The target is the bacterial sulfur carrier protein ThiS.

Target sequence: MSSPERITVDVNGRPVEVPPGAPVPDVLHAAGIPADRKGIAVALDGAVVPRSQWAETQVDPGAVLEVVTATQGG

Starting antibody Fv, with the heavy chain (HC) and light chain (LC) each numbered sequentially: VH: EVQLVESGGGLVQPGGSLRLSCAASGFTLSEYYMHWVRQAPGKGLEWVASIYAGDGDTYYADSVKGRFTISADTSKNTAYLQMNSLRAEDTAVYYCARDRERKGGYYNMDYWGQGTLVTVSS VL: DIQMTQSPSSLSASVGDRVTITCRASQSILRALAWYQQKPGKAPKLLIYSADKLQSGVPSRFSGSRSGTDFTLTISSLQPEDFATYYCQQGLSFDELRLTFGQGTKVEIK

Backbone model:
């Protein structure tokens, strides 16, 4: 049996469906947040994930991402 | 024991320049963000500039951008703040501080120097 | 820039009082909030980092908490050495490091 084709993660309180093992940028894109946009901070399950680590950081089913965007860009 | 000692403050006329030094001991300066924070007489704290000497990242408050330059000499374990085109509103005690966290995460300052006074006055 | 609004600006209290100081961020800063104590003529001293973690050497009567963008510093039983000015500071790292302090809260003897 194929594993569930998608897993559910929580992004800012909303459910988001992504493939198993999706890295942070893919989760952001699935949540409608362009990963190449400046001024984004991410915490995964309560711990900050620096941008340099986003591509190598994978999410598990039920993961909780808190994503904040700088309101004035700088 | 971690210590930070600022020096280089003094009286300067508007439009003048000063260079502040922050001599660090008890830790390797290039492993931490270093900050300059100032406090005008009777006022609160204002962040001025930050540097991570390990890769040369620098950041500035808008009020000083283009006039101040933060730098570090890792061989002397010392951070610097070059202040040009000084204005009366730059009058303050200038503190250097070490960030508690190594690169990444949340920024907060666990060790501070004693401060050095800069007075910009005719 | 992220604005940090501290309240109250000042308060008077007696030794033994429970003191509460609040700081509100103008947007989410996750847990990137530090509290500092400053006495006249002295450098600030870090009390609380990451919203609720006590810095080494700081007495346990100091505590911090977070509710959304509201942050609280509590002194459970005020001591004579706690009369000082307190500052909050946001330190969330986006792509650009930009730090902001609250305006300060002066705690005075009643």
């Amino acid at each position: 049996m194929s594993s569930p084709e998608r897993i559910t993660v929580d992004v800012n309180g909303r459910p988001v469906e992504v493939p198993p093992g999706a890295p942070v940028p893919d989760v952001l894109h699935a949540a409608g947040i362009p990963a190449d946009r400046k001024g984004i901070a991410v915490a995964l399950d309560g711990a900050v994930v620096p941008r340099s680590q986003w591509a190598e950081t994978q999410v598990d089913p039920g993961a909780v991402l808190e994503v904040v965007t700088a309101t004035q860009g700088g | 024991e971690v210590q930070l000692v600022e020096s280089g403050g003094g009286l300067v006329q508007p439009g003048g320049s000063l260079r502040l030094s922050c001599a660090a001991s008890g830790f390797t300066l290039s492993e931490y963000y270093m900050h300059w924070v100032r406090q005008a007489p009777g006022k609160g704290l204002e962040w001025v500039a930050s540097i991570y000497a390990g890769d040369g990242d620098t950041y500035y408050a808008d009020s000083v951008k283009g006039r101040f330059t933060i730098s570090a000499d890792t061989s002397k374990n010392t951070a610097y703040l070059q202040m040009n085109s000084l204005r009366a509103e730059d009058t303050a005690v200038y503190y250097c501080a070490r960030d508690r966290e190594r690169k990444g995460g949340y920024y907060n300052m666990d060790y501070w120097g004693q401060g050095t006074l800069v007075t910009v006055s005719s | 820039d992220i604005q940090m609004t501290q309240s109250p600006s000042s308060l008077s209290a007696s030794v033994g009082d429970r003191v509460t100081i609040t700081c509100r961020a103008s947007q989410s800063i996750l847990r990137a909030l530090a509290w500092y104590q400053q006495k006249p003529g002295k450098a600030p001293k870090l009390l609380i980092y990451s919203a609720d973690k006590l810095q080494s050497g700081v007495p346990s009567r100091f505590s911090g908490s977070r509710s959304g963008t509201d942050f609280t510093l509590t002194i459970s039983s005020l001591q004579p050495e706690d009369f000082a000015t307190y500052y909050c500071q946001q330190g969330l790292s986006f792509d650009e490091l930009r730090l902001t302090f609250g305006q300060g809260t002066k705690v005075e003897i009643k």

All structures and binding effects described here come from computation rather than measurement.

The first variant combines HC Y106->L with LC F94->T, and its predicted interaction with the target suffers. In the starting design, HC Y106 in CDR-H3 rests against target V48, while LC F94 in CDR-L3 covers target G39, I40, A41, V68, T69 and A70. The variant cannot be placed reliably on the target. Threonine is probably too small and polar to replace the ring on this largely nonpolar patch, although either mutation could be responsible. The starting sequence remains the working design.

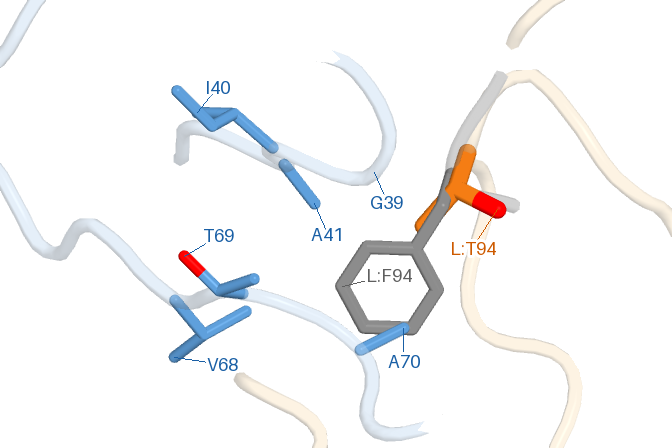
LC F94->T with target G39, I40, A41, V68, T69 and A70, showing the old side chain in gray, the new one in orange and target residues in blue. Throughout, dashed lines are the polar contacts of just the one model drawn; some don't hold up in repeat predictions, and the text doesn't count them.

For LC L30->Y with LC D95->G, the prediction is that binding is sharply down. LC L30 in CDR-L1 lies against target E66 and V68. LC D95 contacts target K38, hydrogen-bonds to the G39 backbone and forms a salt bridge with R51. No dependable binding mode emerges for the variant. Glycine cannot supply the carboxylate, and tyrosine may fit poorly in the space leucine fills.

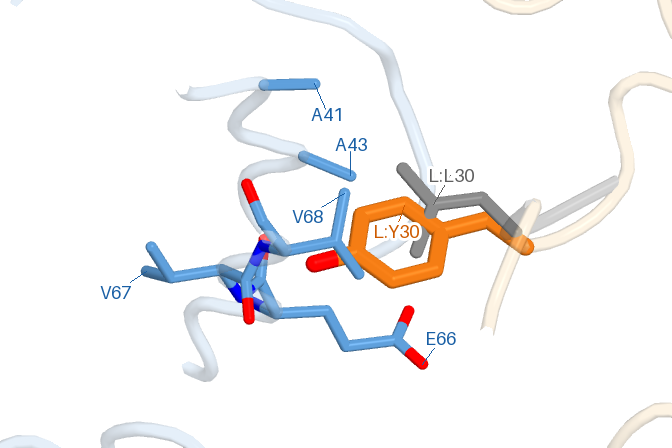
LC L30->Y, overlaid on the earlier pose, with target A41, A43, E66, V67 and V68.

The set LC Q27->L, L92->V, F94->L and D95->H is a large loss for predicted binding. LC Q27 hydrogen-bonds to the backbones of target T69 and T71 and to the T71 side chain, and LC L92 sits against target A41. The mutations remove an amide and a negative charge while shrinking two hydrophobic side chains. The resulting complex is uncertain, and no single change can be blamed.

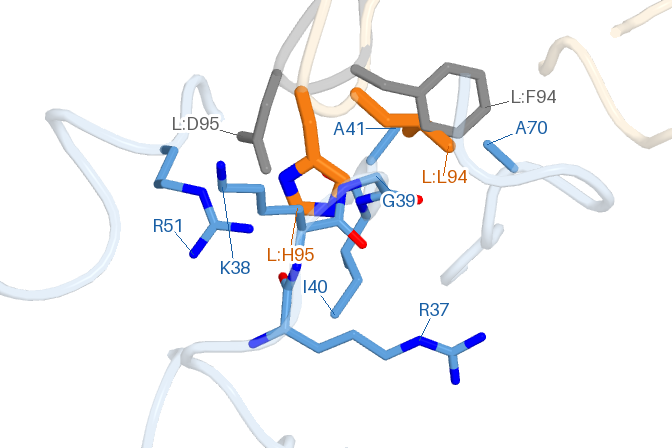
LC F94->L and D95->H, overlaid on the earlier pose, with target K38, G39, I40, A41, R51 and A70.

The computed consequence of LC F94->Y with LC D95->Q is greatly weakened binding. Both changes look mild, yet the variant finds no well-defined position. Glutamine can still hydrogen-bond but cannot form the salt bridge to target R51, and the tyrosine hydroxyl may be hard to accommodate on the patch around target A41 and V68.

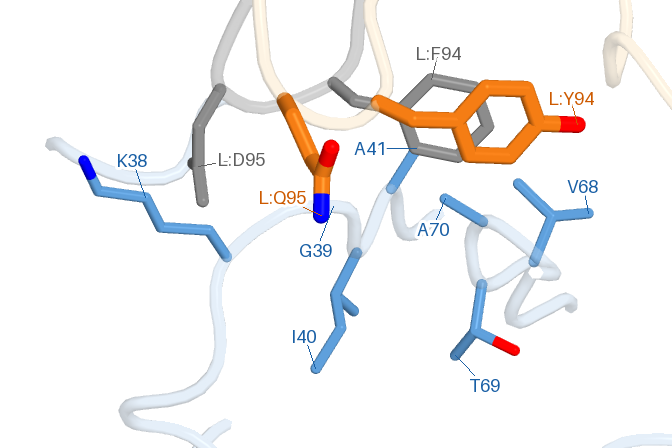
LC F94->Y and D95->Q with target K38 to A41 and V68 to A70.

With HC G105->L and LC S28->F, L92->Y and R98->T, the modelled interaction suffers badly. In the working design, HC G105 grazes target V48, LC S28 meets target V68 and LC L92 meets target A41, while LC R98 has no lasting contact. All three contacting residues become bulkier, so crowding is a plausible reason that the variant has no reliable placement.

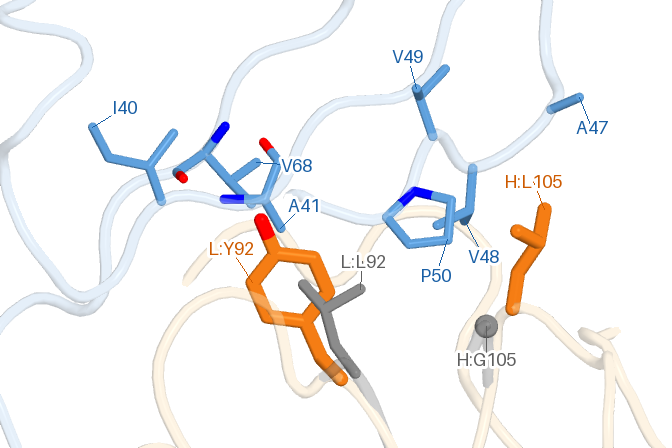
HC G105->L and LC L92->Y, overlaid on the earlier pose, with target A41, V48, P50 and V68.

For LC Q27->S with LC L92->F, predicted binding is far lower. Serine is probably too short to reproduce the glutamine's hydrogen bonds to target T69 and T71, and a rigid ring may not fit beside target A41 as leucine does. The variant's geometry is too uncertain to distinguish these explanations.

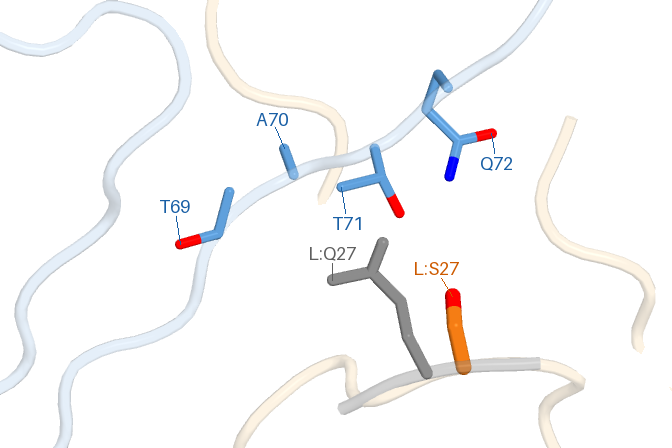
LC Q27->S with target T69, A70, T71 and Q72.

HC Y52->N with LC R98->S is roughly binding-neutral in the prediction. Neither position, in CDR-H2 and CDR-L3 respectively, touches the target consistently before or after mutation, which presumably explains why losing a ring and a positive charge matters so little. The working design is unchanged.

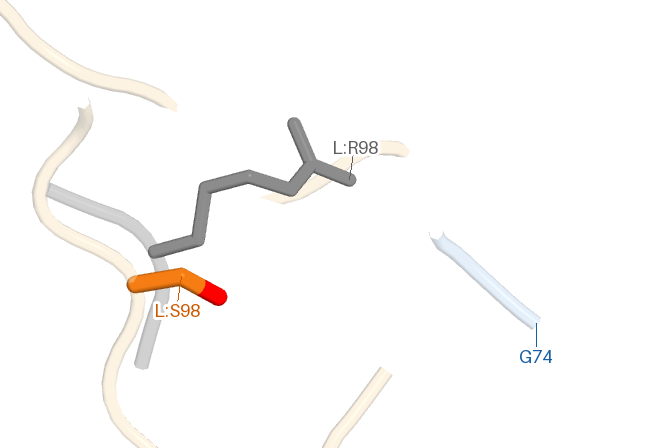
LC R98->S with target G74.

The expected consequence of HC G105->A with LC F94->H is much weaker binding. Alanine adds a methyl group near target V48, and histidine offers a smaller, more polar ring to the patch around target A41 and V68. The complex is no longer well defined. Aromatic character alone may be insufficient at LC 94, although the loss of the HC glycine could also contribute.

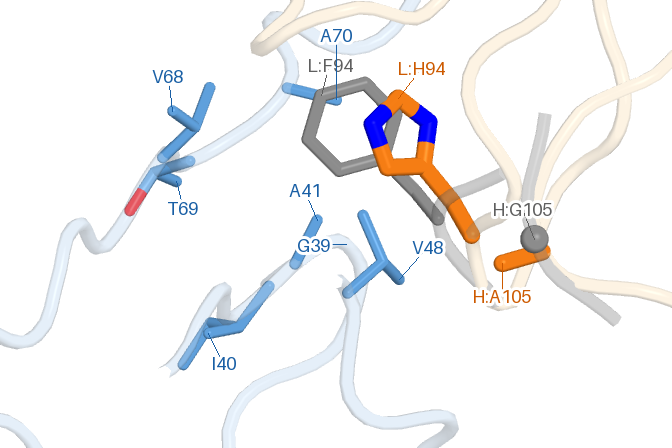
LC F94->H and HC G105->A with target G39 to A41, V48 and V68 to A70.

The predicted interaction between the target and the LC L92->F, D95->I variant suffers severely. An isoleucine side chain can neither pair with target R51 nor hydrogen-bond to the G39 backbone, and phenylalanine again adds bulk beside target A41. Either could account for the lack of a trustworthy binding mode.

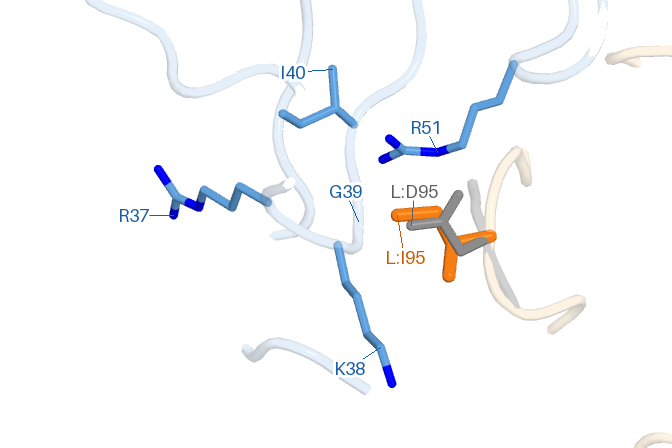
LC D95->I, overlaid on the earlier pose, with target R37, K38, G39, I40 and R51.

For HC K103->V with HC Y106->E, the prediction is that binding is sharply up. HC K103 has no stable contact, whereas the valine brushes target P50 and Q53. HC E106 lies against target V48 as the tyrosine did, presumably through its methylene groups. Elsewhere, LC L30 gains contact with target V42, and LC R31 with target G46. The smaller, less positive CDR-H3 side chains may let the light chain settle more closely, but neither mutation can be credited alone. This variant becomes the working design.

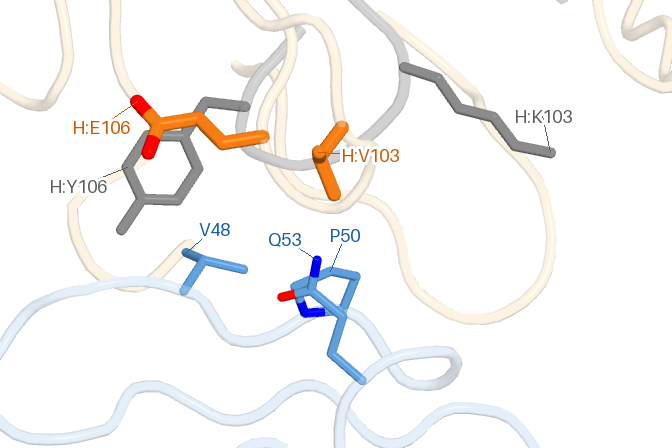
HC Y106->E and K103->V with target V48, P50 and Q53.

HC G104->T with LC S28->T is a major loss for computed binding. HC 104 still skims target P50 and LC 28 still rests on target V68, so the contacts do not explain the result. One possibility is that the extra methyl group at LC 28 fits poorly against the target strand.

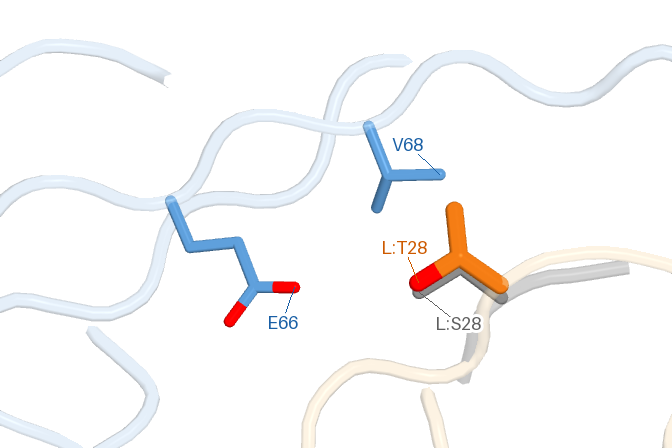
LC S28->T with target E66 and V68.

The predicted consequence of HC R102->K with LC D52->S is strengthened binding. The first keeps a positive charge in CDR-H3, and the second removes a negative charge from CDR-L2. Neither position holds a contact with the target in either design, so any effect is presumably indirect. Both mutations are carried forward.

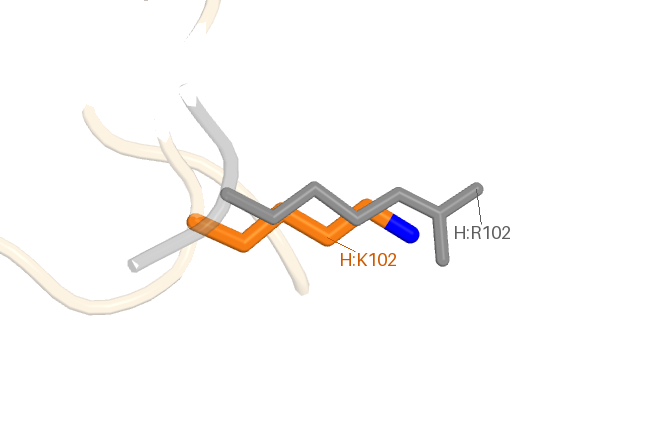
HC R102->K, with no target residue near enough to be drawn.

With HC E101->S, G104->I and Y107->H and LC S28->A, the modelled interaction benefits. HC 101 and 107 remain without persistent contacts, while HC I104 keeps a slight contact with target P50 and now also grazes R51. LC A28 preserves the contact with target V68, a nonpolar partner well suited to a methyl group. The individual effects cannot be separated, but tolerance of a branched residue at HC 104 suggests that the earlier threonine pair may have suffered mainly at LC 28. All four mutations enter the working design.

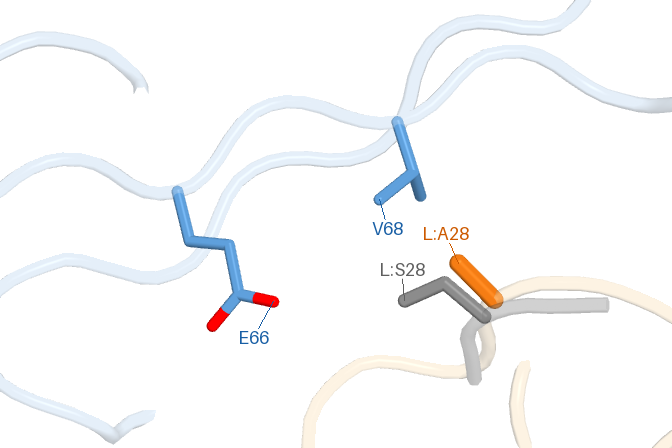
LC S28->A with target E66 and V68.

For LC Q27->W with LC D95->Y, predicted binding is steeply down. Tryptophan still leans on target T71 but loses the glutamine's hydrogen bonds to its backbone and side chain. Tyrosine lies against target K38 and G39, without the G39 hydrogen bond or the R51 salt bridge. Since both rings stay in contact, the result suggests that packing does not compensate for these polar interactions.

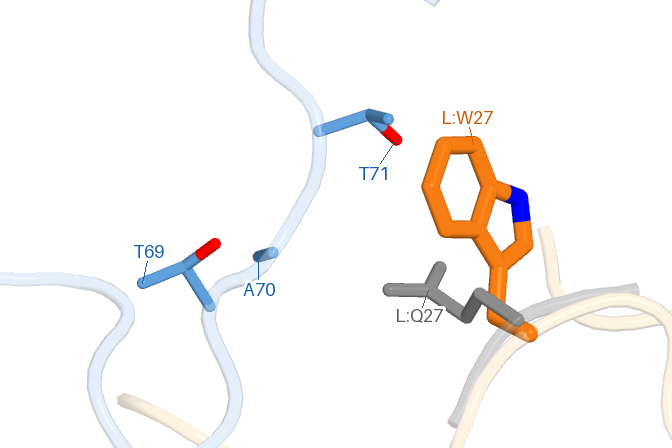
LC Q27->W with target T69, A70 and T71.

LC L30->Q with LC F94->G is a heavy loss for modelled binding. In the working design, LC L30 spans target A41, V42, A43, V48, E66 and V68, and LC F94 covers the adjoining patch. Making one polar and removing the other's side chain probably dismantles the hydrophobic center of the interface, and the variant cannot be positioned with any certainty.

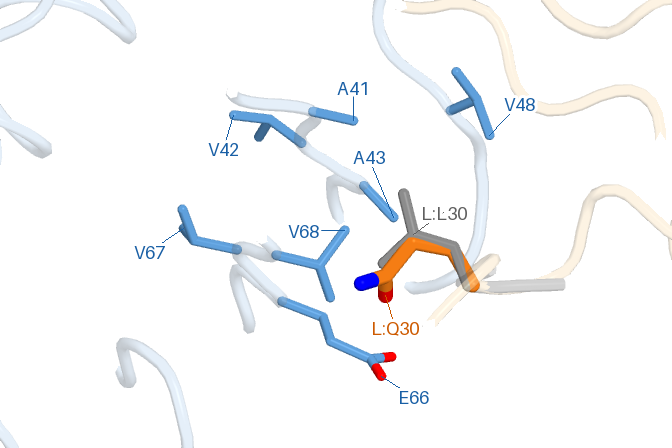
LC L30->Q, overlaid on the earlier pose, with target A41, V42, A43, V48, E66 and V68.

The computed consequence of LC R31->K with LC L92->K is severely weakened binding. LC R31 lies against target G46, and LC L92 now contacts both A41 and V48 of the target. The variant has no settled binding mode. Placing a charge against those nonpolar residues seems the likelier cause, although lysine may also substitute poorly for the flat guanidinium group at LC 31.

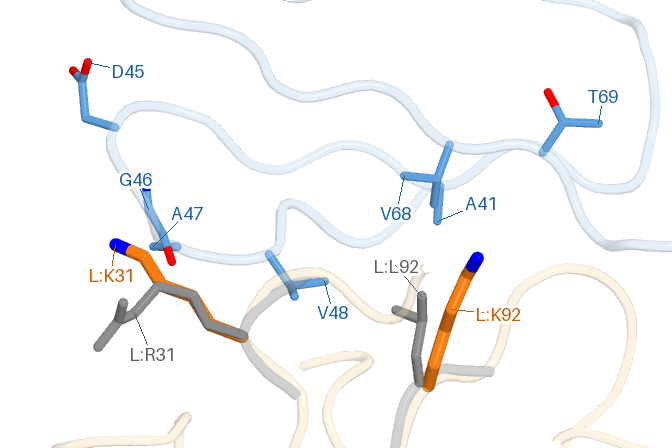
LC L92->K and R31->K, overlaid on the earlier pose, with target A41, D45, G46, V48 and V68.

The predicted interaction between the target and the HC V103->R, E106->D variant suffers greatly. HC V103 by now sits against target P50, whereas arginine only brushes P50 and Q53. Aspartate retains both the charge and the contact with target V48, but is a methylene shorter. Returning a long, positive side chain to HC 103 plausibly spoils a compact nonpolar contact, though the shorter acid may share the blame.

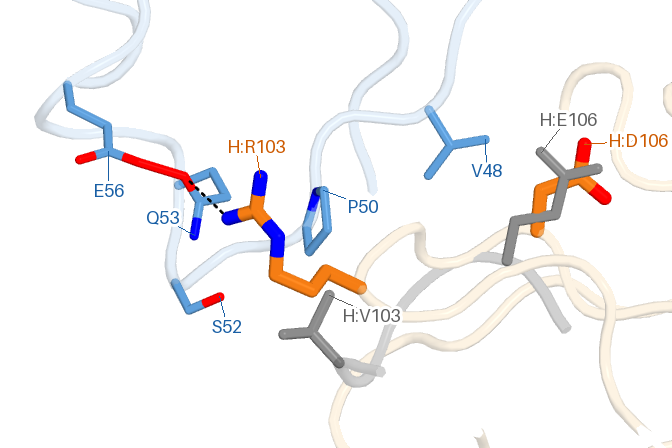
HC V103->R and E106->D with target V48, P50, S52, Q53 and E56.

The best design overall is therefore the working design carrying HC E101->S, R102->K, K103->V, G104->I, Y106->E and Y107->H, together with LC S28->A and D52->S. It is predicted to bind far better than the starting design, and its interface is modelled with confidence.

Final sequence: VH: EVQLVESGGGLVQPGGSLRLSCAASGFTLSEYYMHWVRQAPGKGLEWVASIYAGDGDTYYADSVKGRFTISADTSKNTAYLQMNSLRAEDTAVYYCARDRSKVIGEHNMDYWGQGTLVTVSS VL: DIQMTQSPSSLSASVGDRVTITCRASQAILRALAWYQQKPGKAPKLLIYSASKLQSGVPSRFSGSRSGTDFTLTISSLQPEDFATYYCQQGLSFDELRLTFGQGTKVEIK

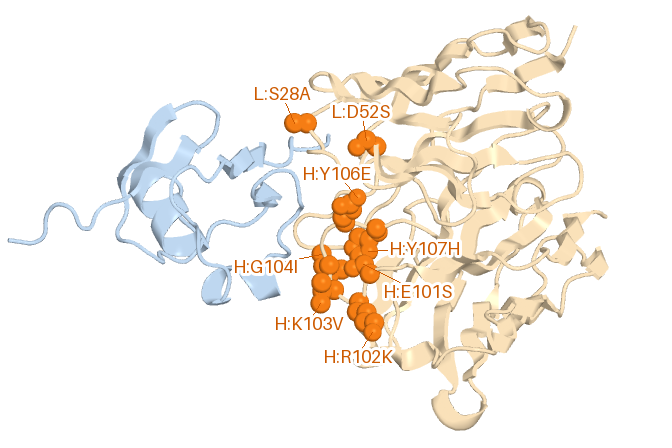
The whole final complex, with the target in pale blue, the binder in pale orange and side chains that differ from the start as orange spheres.

Against ThiS, the predictions favor a hydrophobic center supplied by LC L30, L92 and F94, which cover the target surface around A41, V48 and V68. Polar anchors surround it: LC D95 offers a carboxylate to target R51 and the G39 backbone, and LC Q27 offers an amide to target T71. LC R31 rests on target G46, and the framework residue LC R66, which no variant alters, forms a salt bridge with target E66. The favored design also has a small side chain at LC 28 against target V68, a compact nonpolar one at HC 103 against target P50, and glutamate at HC 106 beside target V48.

Because every variant combines mutations, these preferences are inferences at the level of single positions. With that limit, the predictions argue against adding polarity to the hydrophobic center or resizing its side chains, enlarging LC 28 or HC G105, placing a long positive residue at HC 103, and trading the polar anchors for packing alone.